Variants of a minibinder against a GNAT family acetyltransferase

The starting design is a 66-residue minibinder with three helices and a short C-terminal tail: MLTKEELKELERIGIELREAKGYKEATKELKKIFEKVKKENKEDKEKREQLDQLFGAILFILGFDI

Its target is a GNAT family acetyltransferase from Pseudomonadota: MTSRRTTAPFRSYKPSDRDWIIRANVRHYERIDGFDPSFAEAVSKALDLLEERIDDDTSKFLIAEAGEIRRPVGCVFFSTERAAVGRLRLFYLEEPFRGLGIGRQMIEDLIGHAKTHDFEKILVSTFDRHEAACRLYRKLGFREMAKEPATAFGQLMFQIDFEKTLPDHPQ

On binder helix 1, Glu11 and Ile15 meet target Lys45 and Leu49, while Arg18 sits near the like-charged target Arg89. Helix 2 rests Tyr23 on the target's strands, and helix 3 sets Phe60 against target Phe39, Ala42, Val43, Ala46 and Leu90. The tail runs along the target strand from Ser125 to Phe127. All structures and binding changes here are computed predictions, with no measurement to confirm them.

1. E11I+L59F replaces Glu11, salt-bridged to target Lys45, and Leu59 on helix 3, which grazes target Gln159. After these replacements, predicted affinity is lower, and the starting design remains the reference. No reliable pose emerges. Losing the charge pair is a plausible cause, though Phe59 may contribute.

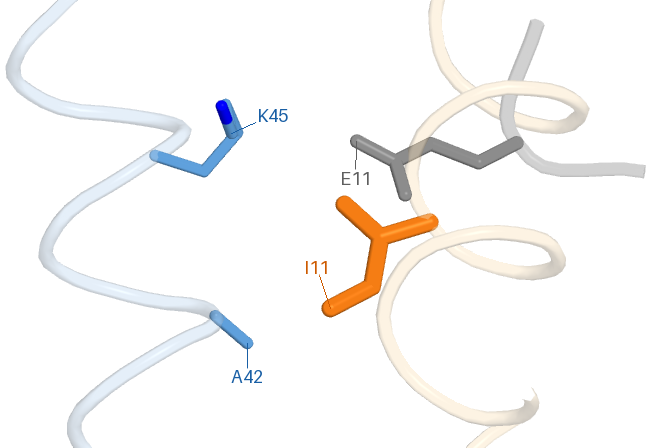
E11I near target Ala42 and Lys45, with the old side chain gray, the new one orange and target residues blue. Dashes in these pictures mark polar contacts in a single prediction; only those that persist from model to model count as bonds in the text.

2. I15V+I66L shortens Ile15, which rests on target Leu49, and reshapes the terminal Ile66, which lies among target Phe39, Phe127 and Phe153. The pair is predicted to weaken binding. Its placement is uncertain, but since both replacements stay hydrophobic, shape may matter at one or both sites.

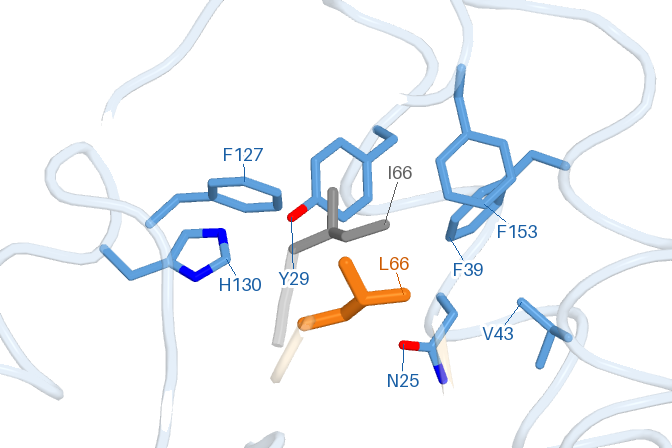
I66L among target Phe39, Phe127, His130 and Phe153.

3. Q53Y+I66S changes Gln53 on helix 3, which touches target Phe153, and takes Ile66 from its aromatic surroundings. The variant's predicted affinity is roughly maintained, and the reference stands. Tyr53 meets target Phe35 and Phe153, while Ser66 hydrogen-bonds to target Asn25 and the Phe91 backbone. These gains may offset the lost isoleucine packing.

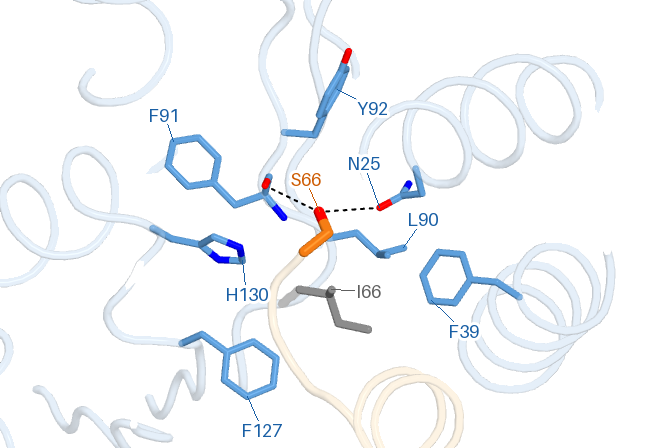
I66S with target Asn25, Phe91 and His130.

4. G56L+F60Y alters helix 3 at Gly56, which skims target Ala152 and Phe153, and at Phe60, seated in the hydrophobic patch around target Val43. Relative to the reference, it is expected to bind worse. With no dependable pose, a buried hydroxyl and crowding by leucine are only possible explanations.

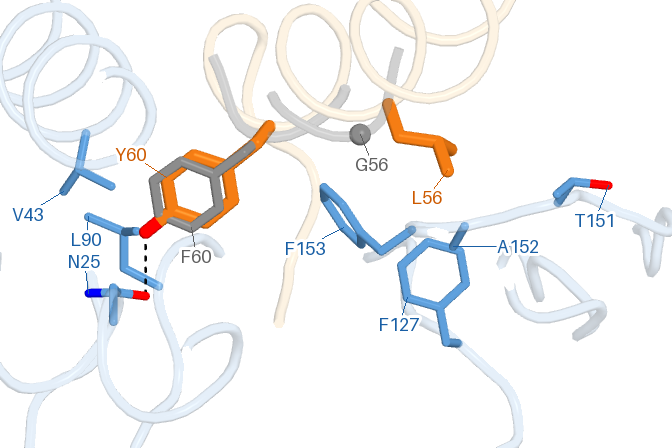
G56L+F60Y with target Val43, Leu90, Ala152 and Phe153.

5. Q53D+G63D puts acids in place of Gln53, against target Phe153, and the tail's Gly63, close to target Arg89 and Ser125. With these replacements, modelled affinity slips. The binding mode is unresolved, though stripping water from either carboxylate could be costly.

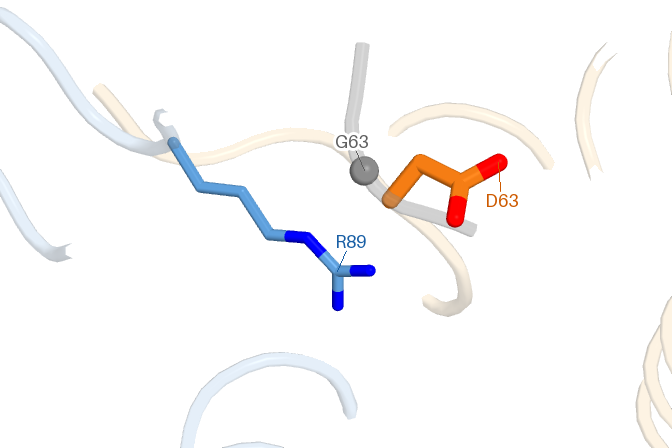
G63D beside target Arg89, with the variant laid onto the reference pose.

6. Y23R+A57L removes the Tyr23 ring from target Arg87 and Ser125 and enlarges Ala57 on helix 3, in light contact with target Ala42 and Phe153. After this change, computed affinity is lower. No pose is trustworthy, but repulsion from target Arg87 or crowding by the leucine could be responsible.

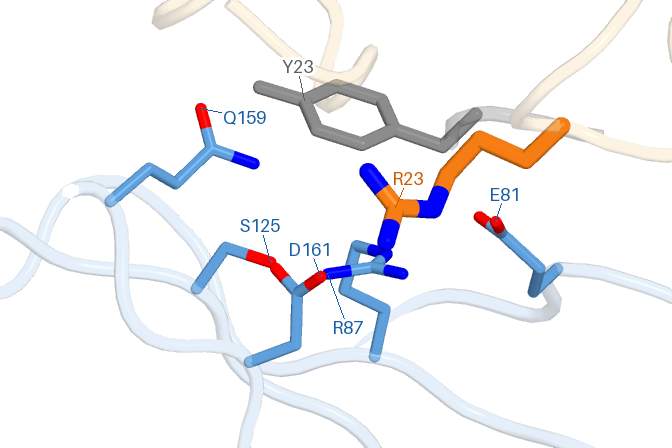
Y23R with target Glu81, Arg87 and Ser125.

7. L59S+F64Q makes two positions polar: Leu59, just reaching target Gln159, and Phe64, lying across target Ser125, Thr126, Phe127 and Gln159. This weakens predicted binding. The variant cannot be placed reliably, and lost hydrophobic cover over the strand is one possible reason.

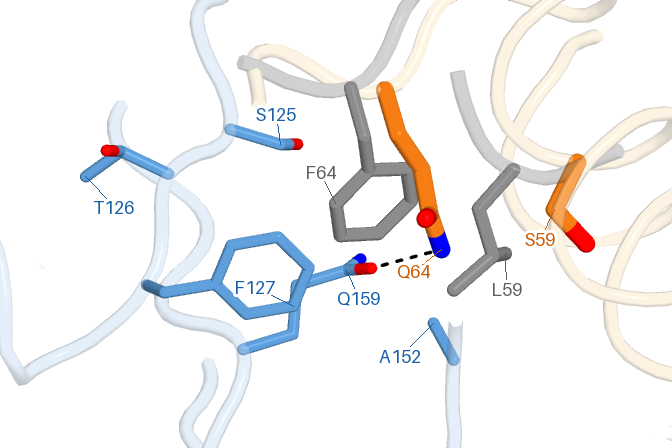
L59S+F64Q with target Ser125, Thr126, Phe127 and Gln159.

8. K24T+I66P replaces Lys24 on helix 2, which brushes target Ala146 and Asp161, and Ile66 in the target's aromatic cluster. The variant's predicted affinity increases greatly, and it becomes the reference. Pro66 keeps contact with target Phe127, Phe153 and His130 and adds a backbone hydrogen bond to target Tyr29, while Thr24 only grazes target Arg87. Proline restricts the backbone and may steady the tail, although the two replacements are not tested separately.

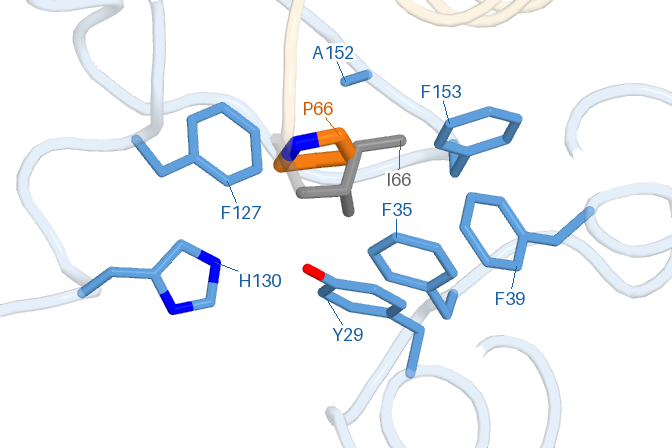
I66P with target Tyr29, Phe127, His130 and Phe153.

9. R18Y+E19R changes helix 1 at Arg18, now without a steady partner, and Glu19, near the like-charged target Glu52. Relative to the reference, it is predicted to bind better, and both replacements carry forward. Tyr18 lies against target Leu49, and Arg19 forms a salt bridge with target Glu52. Binder Thr24 also gains hydrogen bonds to target Glu81 and Arg87. Added packing and a switch from repulsion to attraction may both help.

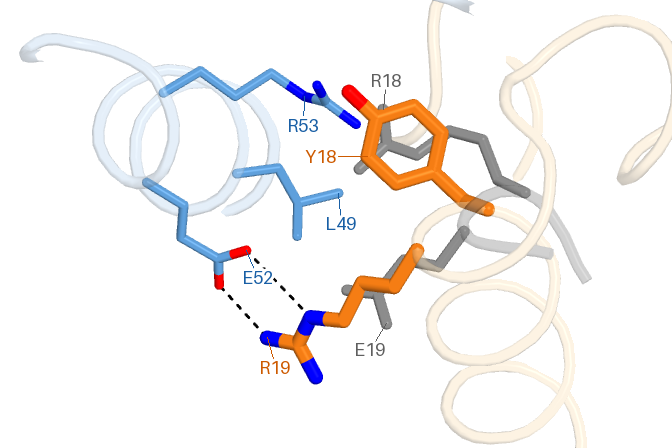
R18Y+E19R with target Leu49, Glu52 and Arg53.

10. G63D+P66M replaces Gly63, loosely adjoining target Arg87, Arg89 and Ser125, and Pro66, now against target Tyr29 and Phe39. With this pair, modelled affinity drops sharply. Asp63 meets target Ser125, Met66 scarcely reaches target His130, and the backbone of binder Phe60 and Ile61 loses its hydrogen bonds to target Arg89. The tail's fit may depend on the backbone shapes that glycine and proline allow.

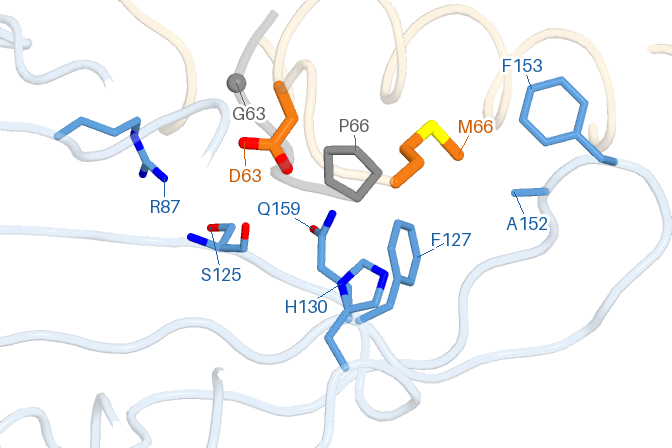
G63D+P66M with target Arg87, Ser125 and His130.

11. F64L+D65N trims Phe64, on the target strand around Thr126, and neutralizes Asp65, which hydrogen-bonds to the backbone of target Leu90 and Phe91. After these replacements, predicted affinity is higher, making this the reference. Leu64 keeps the ring's partners, while Asn65 bonds to the backbone of target Leu88, Leu90, Ser125 and Phe127. An amide both donates and accepts hydrogen bonds, which may suit this site better than a carboxylate, though leucine could share the credit.

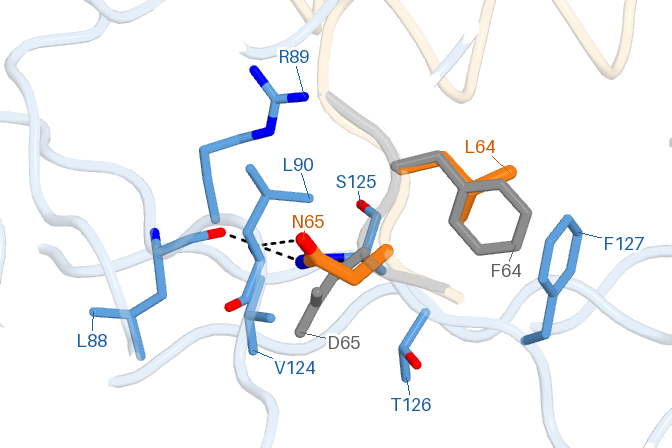
F64L+D65N with target Leu88, Leu90, Ser125 and Phe127.

12. Q53K+L62Q alters helix 3 at Gln53, now bonded to the backbone of target Phe153 and Gly154, and Leu62, whose backbone bonds to target Arg89. It greatly weakens predicted binding. The binder shifts, with Lys53 only skimming target Asp36 and Phe153, and Gln62 skimming target Leu49 and Arg89. Binder Thr24 loses its bonds to target Glu81, suggesting that the disruption spreads across the interface.

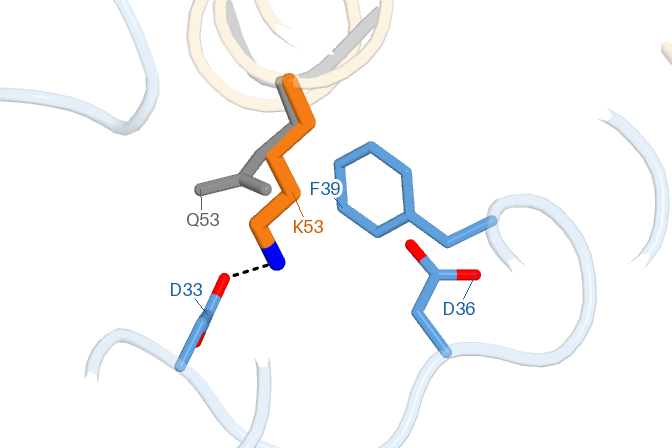
Q53K near target Asp33, Asp36 and Phe39, with the old binder laid onto the new pose.

13. G63W+L64I enlarges Gly63, whose backbone bonds to target Arg89, and moves the branch point of Leu64 on the target strand. The variant's computed affinity decreases steeply. Trp63 takes over the strand contacts, and Ile64 moves to target Val43, Ala46 and Leu90. The bulky indole seems to push the tail out of register.

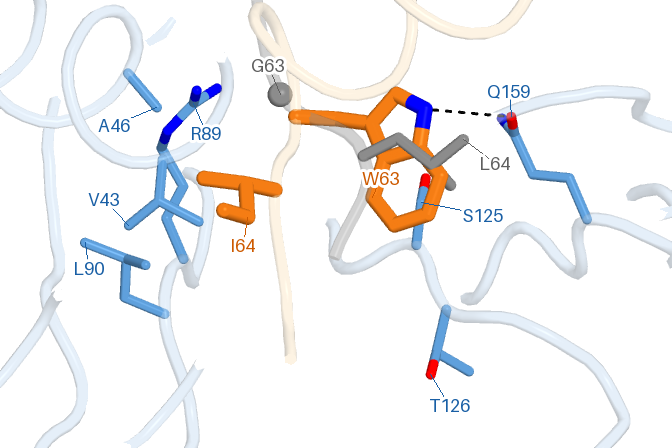
G63W+L64I with target Val43, Leu90, Ser125 and Gln159.

14. G22N+P66W replaces Gly22, in the loop before helix 2 and just touching target Glu81, and Pro66, against target Tyr29 and Phe39. Relative to the reference, it is expected to bind far worse. Asn22 rests on target Glu81. Trp66 reaches target Tyr29, Phe127, Phe153 and Met157 but lacks proline's backbone bonds to target Tyr29 and His130. Extra packing may not repay that loss, and the loop may also need its glycine.

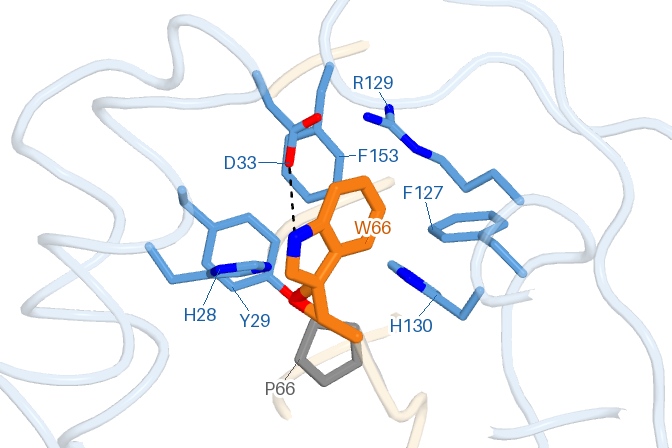
P66W with target Tyr29, Phe127, His130 and Phe153.

15. K31W+N65V removes Lys31 on helix 2, salt-bridged to target Glu148, and the Asn65 amide that bonds to the target backbone. Where both are replaced, predicted affinity falls a long way. Trp31 finds no lasting partner, and Val65 touches target Arg89 and Phe91 but cannot make side-chain hydrogen bonds. Either polar loss could explain the fall.

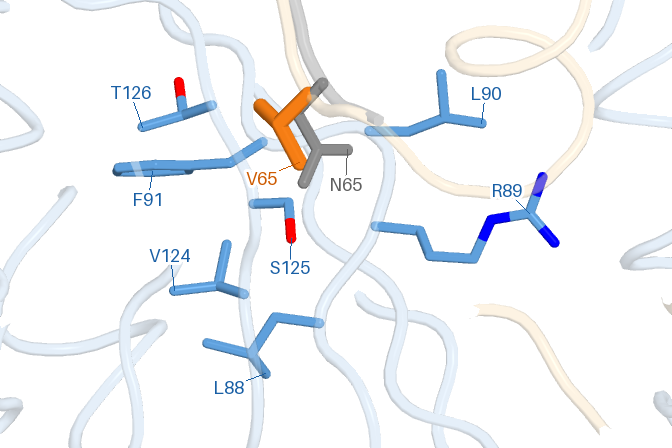
N65V with target Leu88, Arg89, Leu90 and Phe91.

16. N65D+P66H changes Asn65, bonded to the backbone of target Leu88, Leu90 and Ser125, and Pro66, bonded to target Tyr29 and His130. After this change, modelled affinity is lower. Asp65 loses target Leu88 but bonds to target Phe91 and Tyr137, while His66 keeps proline's bonds and adds one to target Asn25. The contacts alone do not explain the decline.

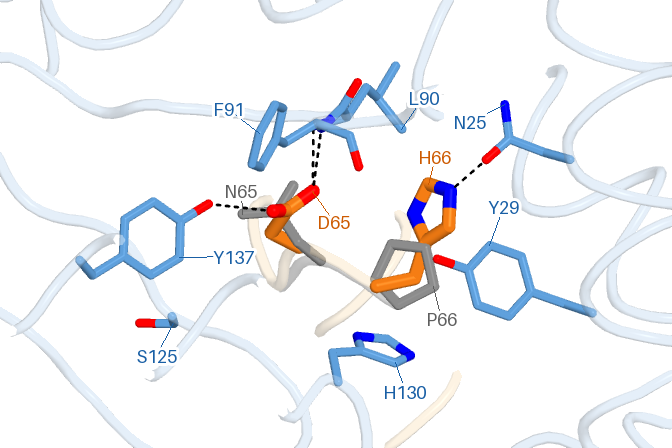
N65D+P66H with target Asn25, Tyr29, Leu90 and Tyr137.

17. E11G+K31Q takes the charges from Glu11 and Lys31, which pair with target Lys45 and Glu148. It is predicted to weaken binding severely. No convincing pose results. The missing salt bridges are a likely cause, and glycine may also loosen helix 1.

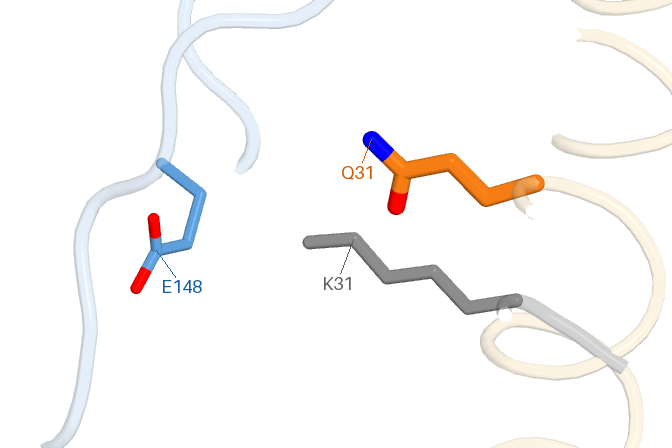
K31Q beside target Glu148.

The best design overall is variant 11, which carries R18Y+E19R+K24T+F64L+D65N+I66P, has a confidently modelled interface and is predicted to bind far better than the start: MLTKEELKELERIGIELYRAKGYTEATKELKKIFEKVKKENKEDKEKREQLDQLFGAILFILGLNP

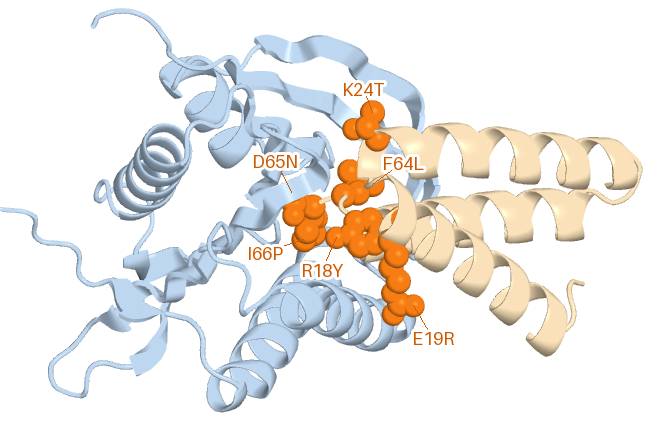
The final complex, with the target pale blue, the binder pale orange and side chains that differ from the start as orange spheres.

The predictions favor a compact binder tail fitted against the target's strands: glycine at 63, a hydrophobic leucine at 64, asparagine at 65 to bond with the target backbone, and proline at 66 beside target Tyr29 and His130. On the binder's helices, they favor keeping Phe60 in the hydrophobic patch, Ile15 and Tyr18 on target Leu49, Tyr23 and the small polar Thr24 near target Arg87, and an uncharged residue at 53. Complementary charges complete the interface, with binder Glu11, Arg19 and Lys31 facing target Lys45, Glu52 and Glu148.

Because the replacements come in pairs, each single-position preference is an inference. With that caution, the predictions argue against bulk or charge at binder position 63, a polar residue at 64, loss of the amide at 65, large side chains at 66, charge at 53 and removal of the salt bridges.